Scientist: The target is a bacterial homeodomain-like domain-containing protein: MDTDKAIEIVNLLANGVDPETGEVFPNNSPYQHPEVIRSLFLAIKALEKMDKSEKRQKRLPRNAGKSWTEEEEYLLVKAFDEGKSINELSEVHKRTKGSIRSRLIKLEKIEEFKI

The starting design is a 74-residue minibinder: MSEEEEEEIEEFLERLVKDWPDKDKKTAYYIMERLLRVAEEEGLSLEEALKRLEQSIRAYYEVMERRRAREANQ

Folding the sequences together gives this model.
Amino acid sequence: MDTDKAIEIVNLLANGVDPETGEVFPNNSPYQHPEVIRSLFLAIKALEKMDKSEKRQKRLPRNAGKSWTEEEEYLLVKAFDEGKSINELSEVHKRTKGSIRSRLIKLEKIEEFKI
Amino acid sequence: MSEEEEEEIEEFLERLVKDWPDKDKKTAYYIMERLLRVAEEEGLSLEEALKRLEQSIRAYYEVMERRRAREANQ
Repeated sequence: MDTDKAIEIVNLLANGVDPETGEVFPNNSPYQHPEVIRSLFLAIKALEKMDKSEKRQKRLPRNAGKSWTEEEEYLLVKAFDEGKSINELSEVHKRTKGSIRSRLIKLEKIEEFKI
Repeated sequence: MSEEEEEEIEEFLERLVKDWPDKDKKTAYYIMERLLRVAEEEGLSLEEALKRLEQSIRAYYEVMERRRAREANQ
């Protein structure tokens, strides 16, 4: 299990929500006890520091922070329309997943945080 | 955390879950209320609280989608 998945699961538990069913835990559950909740939020902080440290050790992609040219935007849109994932696009363009997502939002290929 | 900041957090959530079923909105508001207690206890800034709320709601959305997919396959 990677750190991002662990954060997701512990986040739901700390909020009193079953990560499998989405149901709020009953009042007699350990996940409703204040000391358990506090401990789980502390665990989230530790996991977040661990995740940040792991990402800092990785080199930034070569094109991180560089301006987008019209040609690169065209190639991005083409590959996206062909079904490439955000992860695949990140690797091809040598840019962060966040940069890929933001550019696709600006180009109206995806929506910002759709629920 | 100030009353004004709590109102901003609630408005943010309301926009995020605007089109959700009422049951799922209830759970989202439950998550927000728990987060507000944590934010006050730990002295989180508005920015930190909004970030945590978004992360928590996104995690819950993934659970909603999996549940919806299971129900569709019954």

Where do they meet?

Colleague: Binder helices 2 and 3 cover target helices bearing Asn11, Asn15, Gln32 and Phe41, plus the loop from Gly16 to Val24. Every structure and binding outcome here is computed, with none measured in a laboratory.

Scientist: What happens to binding with Leu44→Trp + Glu62→Arg?

Colleague: It likely goes up, making this the incumbent, our best design so far. In a binder loop, Leu44 has no lasting target contact, whereas tryptophan reaches target Phe41. Position 62, in helix 3, only grazes target Glu8 either way. The salt bridge to target Lys45 also passes from binder Glu42 to binder Glu48. Aromatic packing and a more compatible charge may both help, but their effects cannot be separated.

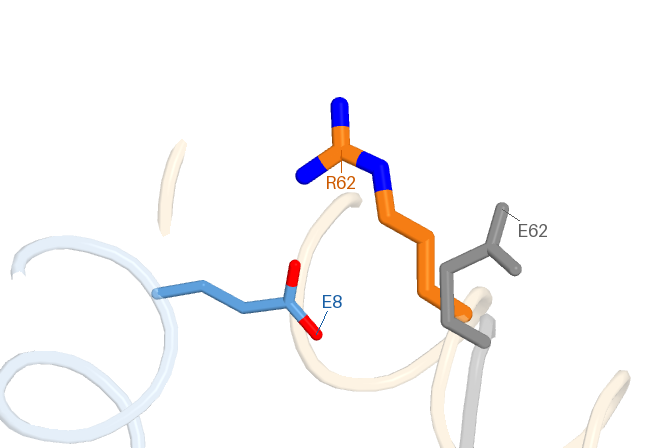
Glu62→Arg beside target Glu8, with the old side chain gray, the new one orange and the target blue. In every panel, a dashed line is a polar contact in that particular model; some don't hold up in repeat predictions, and the text doesn't count them.

Scientist: Would Leu35→Lys + Glu42→Arg make a stronger or weaker candidate?

Colleague: Weaker, the prediction suggests. In helix 2, Leu35 rests against target Phe41, while lysine only brushes target Asn11 and Asn15. Glu42 skims target Arg38, but arginine puts positive charge near target Lys45, which loses its salt bridge. Lost packing and repulsion could both contribute.

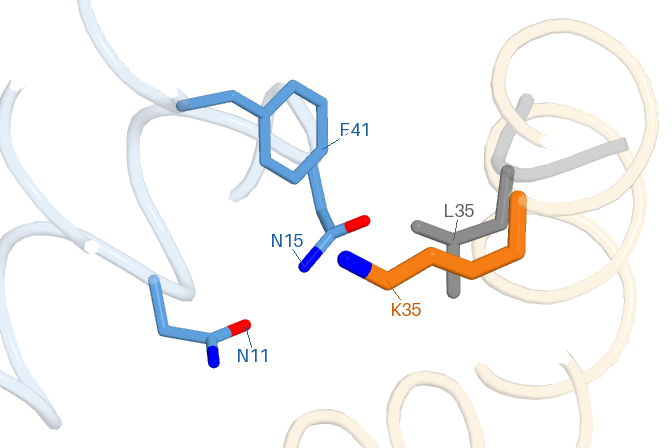
Leu35→Lys with target Asn11, Asn15 and Phe41.

Scientist: Does Arg34→Pro give the target a stronger partner than the incumbent?

Colleague: No, a far weaker one is predicted. From helix 2, Arg34 hydrogen-bonds to target Gln32 and the backbone of Ala14, Asn15 and Tyr31, while lying against Asn15 and Ile37. The variant cannot be placed reliably on the target. Proline cannot donate those bonds and may also distort the helix.

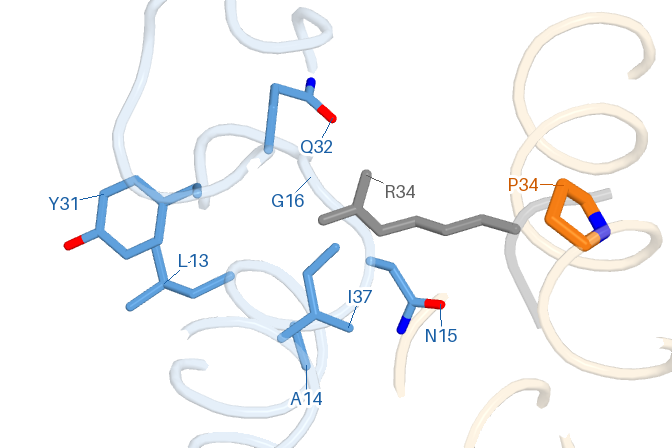
Arg34→Pro laid onto the incumbent's pose, near target Ala14, Asn15, Tyr31 and Gln32.

Scientist: What does Arg52→Gln do to binding?

Colleague: It is expected to go down. Arg52, in helix 3, forms a salt bridge with target Glu48. Glutamine instead hydrogen-bonds to target Asn11 and meets Phe41, which loses its contact with binder Leu35. The new contacts apparently do not repay the lost ones.

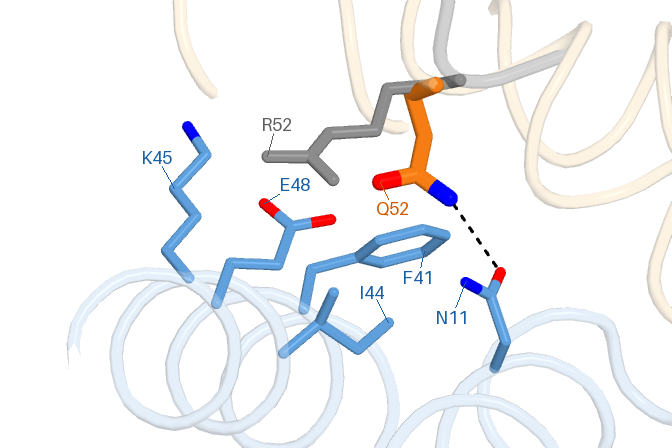
Arg52→Gln with target Asn11, Phe41 and Glu48.

Scientist: Is Tyr30→Leu + Arg34→Tyr a stronger or weaker candidate?

Colleague: Far weaker by prediction, with no dependable bound arrangement. In helix 2, Tyr30 lies against target Val24 and hydrogen-bonds to Gln32. Leucine cannot make that bond, and tyrosine at 34 is unlikely to reproduce arginine's network. This step does not isolate either mutation.

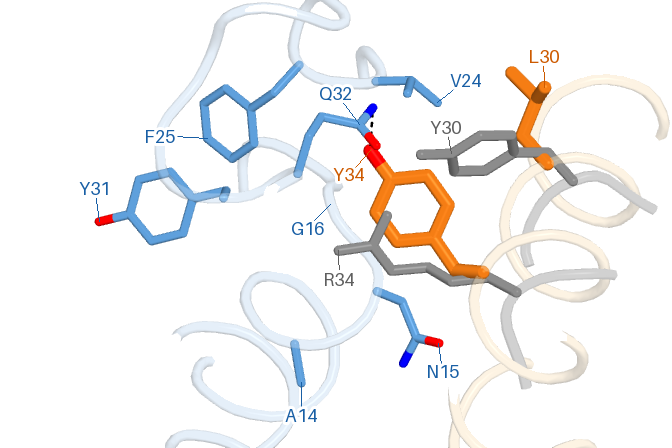
Tyr30→Leu + Arg34→Tyr with target Asn15, Val24, Tyr31 and Gln32.

Scientist: Could you check whether Val63→Ala makes a stronger partner?

Colleague: It makes a weaker one, as modelled. Valine in helix 3 nestles against target Leu12 and Pro19, which alanine hardly reaches. Binder Arg67 gains packing with target Thr21, but binder Leu35 loses target Phe41. Alanine seems too small for this nonpolar patch.

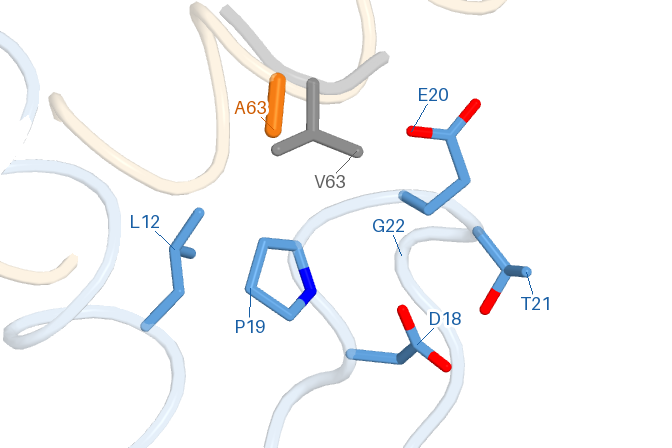
Val63→Ala with target Leu12, Pro19 and Thr21.

Scientist: What happens to binding with Ser56→Asn?

Colleague: Predicted binding falls sharply. Serine in helix 3 hydrogen-bonds to target Asn11 and Asn15. Asparagine keeps the Asn15 bond but merely leans on Asn11, and binder Val63 loses target Leu12. The larger side chain may crowd a close approach between the helices.

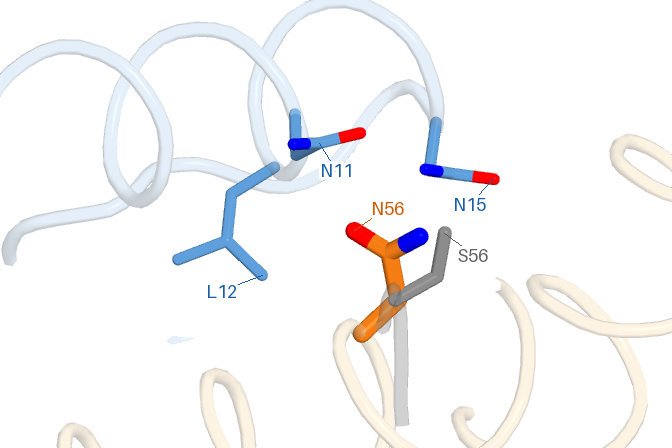
Ser56→Asn with target Asn11, Leu12 and Asn15.

Scientist: Would Arg52→Tyr be stronger or weaker?

Colleague: Weaker, according to the prediction. Tyrosine lies along target Lys45 and replaces the salt bridge to target Glu48 with a hydrogen bond. Binder Lys51 takes over that bridge, while binder Lys23 loses its own to target Glu23. Together with the glutamine result, this suggests that positive charge is useful at 52 itself.

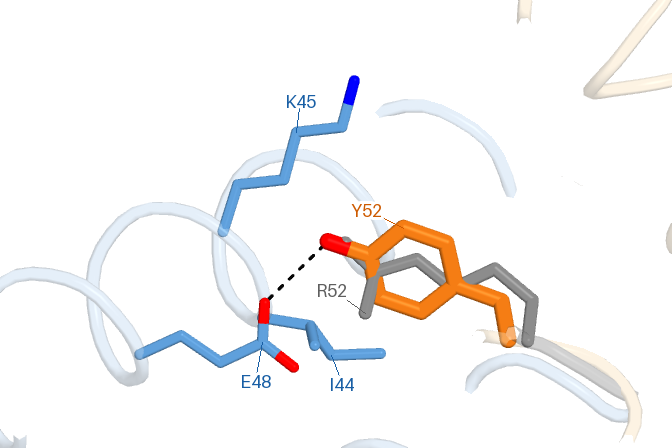
Arg52→Tyr with target Ile44, Lys45 and Glu48.

Scientist: Does Tyr60→Leu give the target a stronger partner?

Colleague: Yes, a stronger one is predicted, and it becomes the incumbent. Tyrosine in helix 3 sits against target Val17 and Gly22, whereas leucine only skims those and Leu12. Binder Thr27 gains contact with target Val17, and binder Leu35 with target Asn15, though some other contacts disappear. A smaller residue may let helix 2 settle better, but the contacts do not clearly explain the gain.

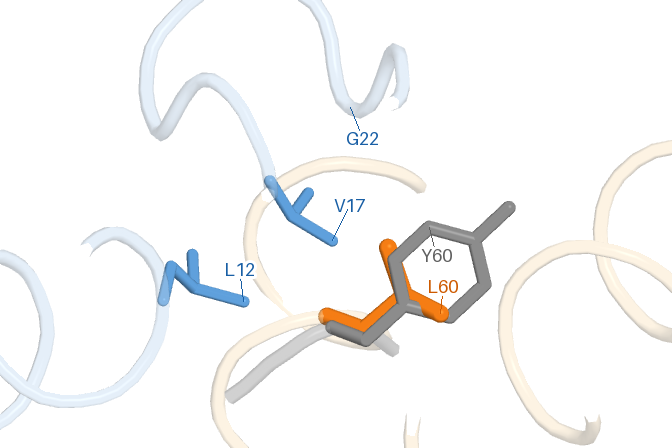
Tyr60→Leu with target Leu12, Val17 and Gly22.

Scientist: How does binding respond to Arg34→Thr + Glu42→Asp?

Colleague: It is expected to drop steeply. Threonine still meets target Asn15 but loses arginine's hydrogen bonds and its contact with target Ile37. Aspartate turns a glancing contact with target Arg38 into a salt bridge, which apparently cannot compensate.

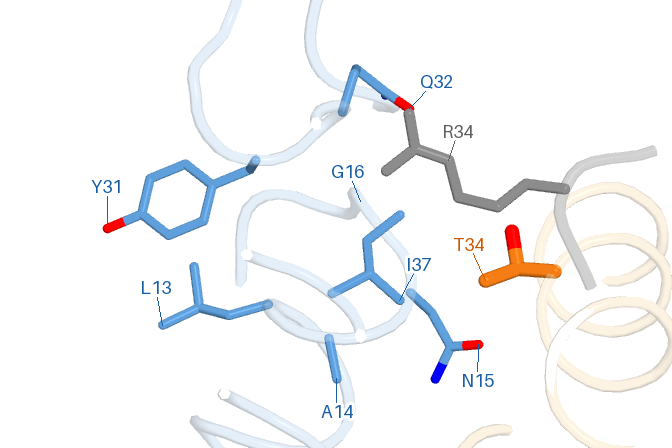
Arg34→Thr with target Ala14, Asn15, Tyr31, Gln32 and Ile37.

Scientist: Would Leu35→Phe be a stronger or weaker candidate?

Colleague: Far weaker, as computed. Leucine fits against target Asn15 and Phe41, while phenylalanine loses Phe41 and scarcely meets Asn15. Binder Gln55 also loses its hydrogen bond to target Glu48. Both side chains are hydrophobic, so the rigid ring probably has the wrong shape for this space.

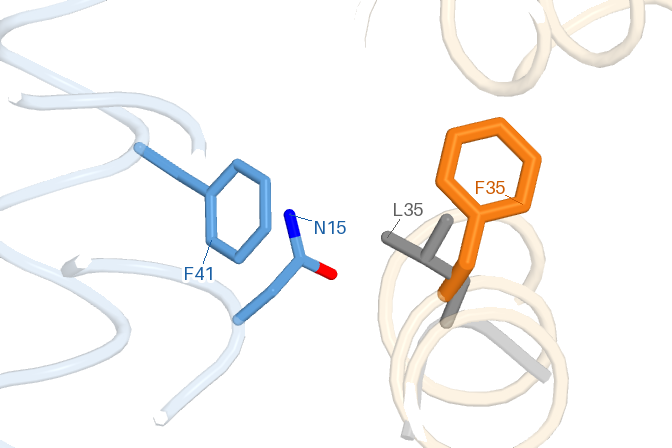
Leu35→Phe with target Asn15 and Phe41.

Scientist: Can you tell whether Tyr30→His makes a stronger partner than the incumbent?

Colleague: It is predicted to, so it carries forward. Histidine keeps the contact with target Val24 and exchanges the hydrogen bond to target Gln32 for one to the backbone of Asn15. The shorter ring may place its polar group more favorably.

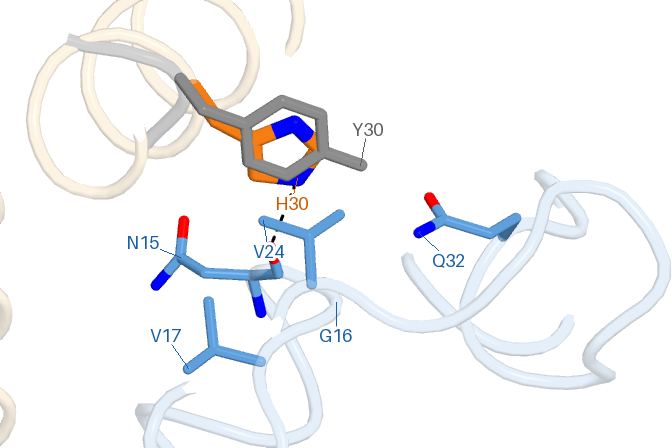
Tyr30→His with target Asn15, Val24 and Gln32.

Scientist: What happens with Glu8→Arg + Ser56→Ala in the binder?

Colleague: Predicted binding stays about the same, so the incumbent stands. Binder position 8, in helix 1, has no stable target contact either way. Alanine gives up the hydrogen bonds to target Asn11 and Asn15 and makes only light contact. Those bonds may be dispensable, unless the other mutation offsets their loss.

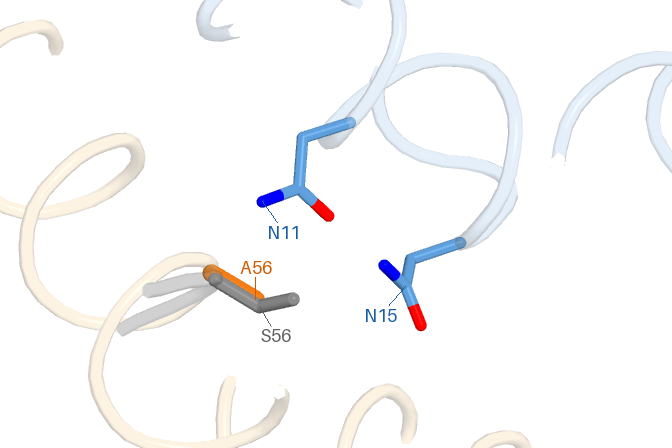
Ser56→Ala with target Asn11 and Asn15.

Scientist: Would Asp22→Glu + Ser56→Ala be stronger or weaker?

Colleague: Neither; it is modelled as about equivalent and is not kept. Neither acid at 22, in helix 2, engages the target steadily. Alanine again loses serine's bonds, while binder Thr27 gains target Val24 and binder Arg66 pairs with target Glu8. Set beside the asparagine result, both steps suggest that smallness matters more than hydrogen bonding at 56.

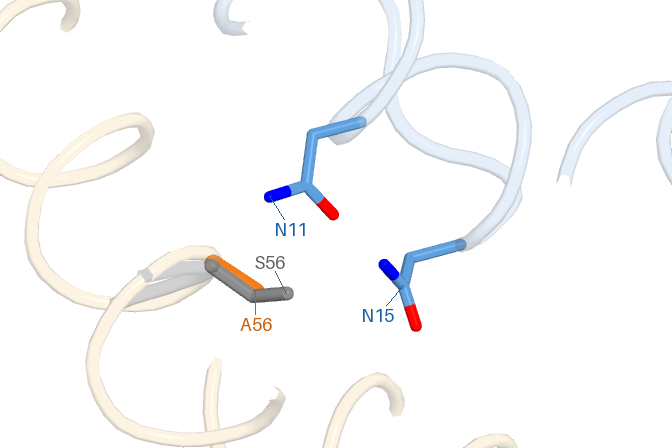
Ser56→Ala beside target Asn11 and Asn15.

Scientist: Does Arg34→His + Leu60→Ile give a stronger partner?

Colleague: No, the prediction is for a much weaker one. Histidine retains the bond to target Ala14's backbone and the packing with Asn15 and Ile37, but loses Tyr31 and Gln32. Isoleucine sits more firmly against target Leu12 and Gly22, though binder Thr27 loses target Val17. Histidine's shorter reach is a plausible cause, but isoleucine may contribute.

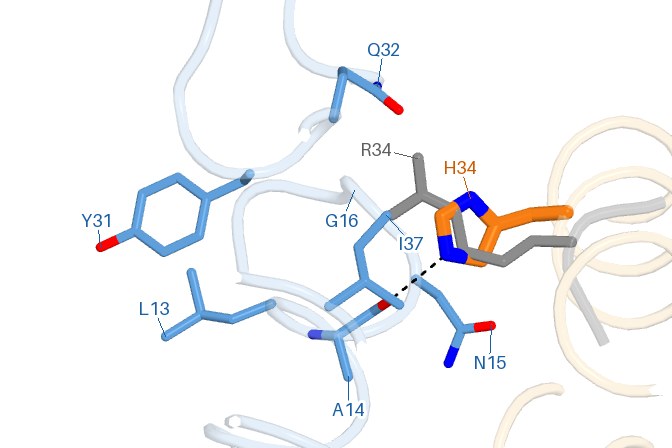
Arg34→His with target Ala14, Asn15, Tyr31, Gln32 and Ile37.

Scientist: What happens to binding with Ile31→Asn + Arg34→Met?

Colleague: It is predicted to fall greatly, and no trustworthy complex emerges. Ile31, in helix 2, covers target Asn15 and Val17. Asparagine makes that position polar, while methionine lacks arginine's hydrogen-bond donors. Either change could be damaging.

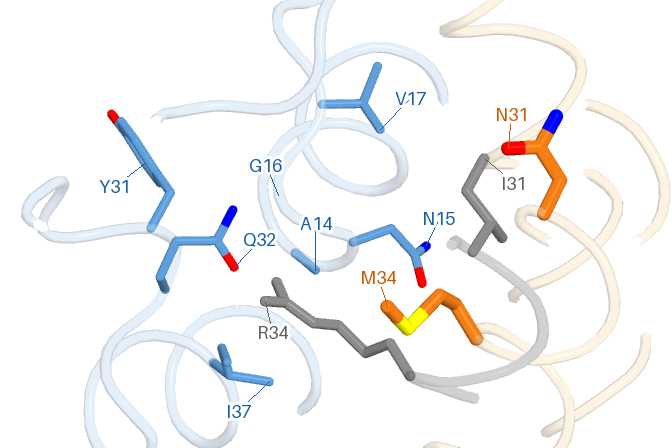
Ile31→Asn + Arg34→Met laid onto the incumbent's pose, near target Asn15, Val17, Tyr31 and Gln32.

Scientist: Which design is best overall?

Colleague: The one carrying Leu44→Trp + Glu62→Arg + Tyr60→Leu + Tyr30→His. It is predicted to bind far better than the start, with a confidently modelled interface.

Its sequence is: MSEEEEEEIEEFLERLVKDWPDKDKKTAYHIMERLLRVAEEEGWSLEEALKRLEQSIRALYRVMERRRAREANQ

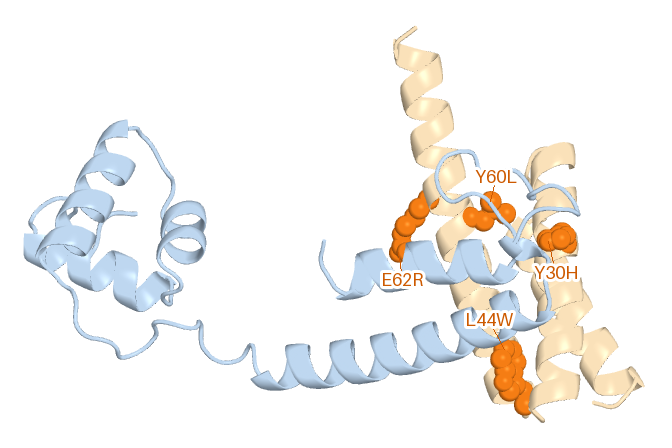
The final complex, with the target pale blue, the binder pale orange and side chains that differ from the start as orange spheres.

Scientist: What does this target want from a binder?

Colleague: The predictions favor arginine at binder position 34, reaching target Gln32 and the backbone of Ala14 and Tyr31. Every variant replacing it fares far worse, although only proline is tried alone. Around it, they favor histidine at 30 for the target's Asn15 backbone, and nonpolar contacts: binder Ile31 on target Val17, and binder Leu35, Val38 and Trp44 around target Phe41. Val38 is never varied, and Trp44 arrives together with Arg62, which pairs with target Glu8 in the final design.

On helix 3, they favor arginine at 52 opposite target Glu48, a small serine or alanine at 56, leucine over tyrosine at 60, and valine over alanine at 63 beside target Pro19. They argue against replacing Arg34, putting a charge or an aromatic ring at 35, neutralizing 52, or enlarging 56.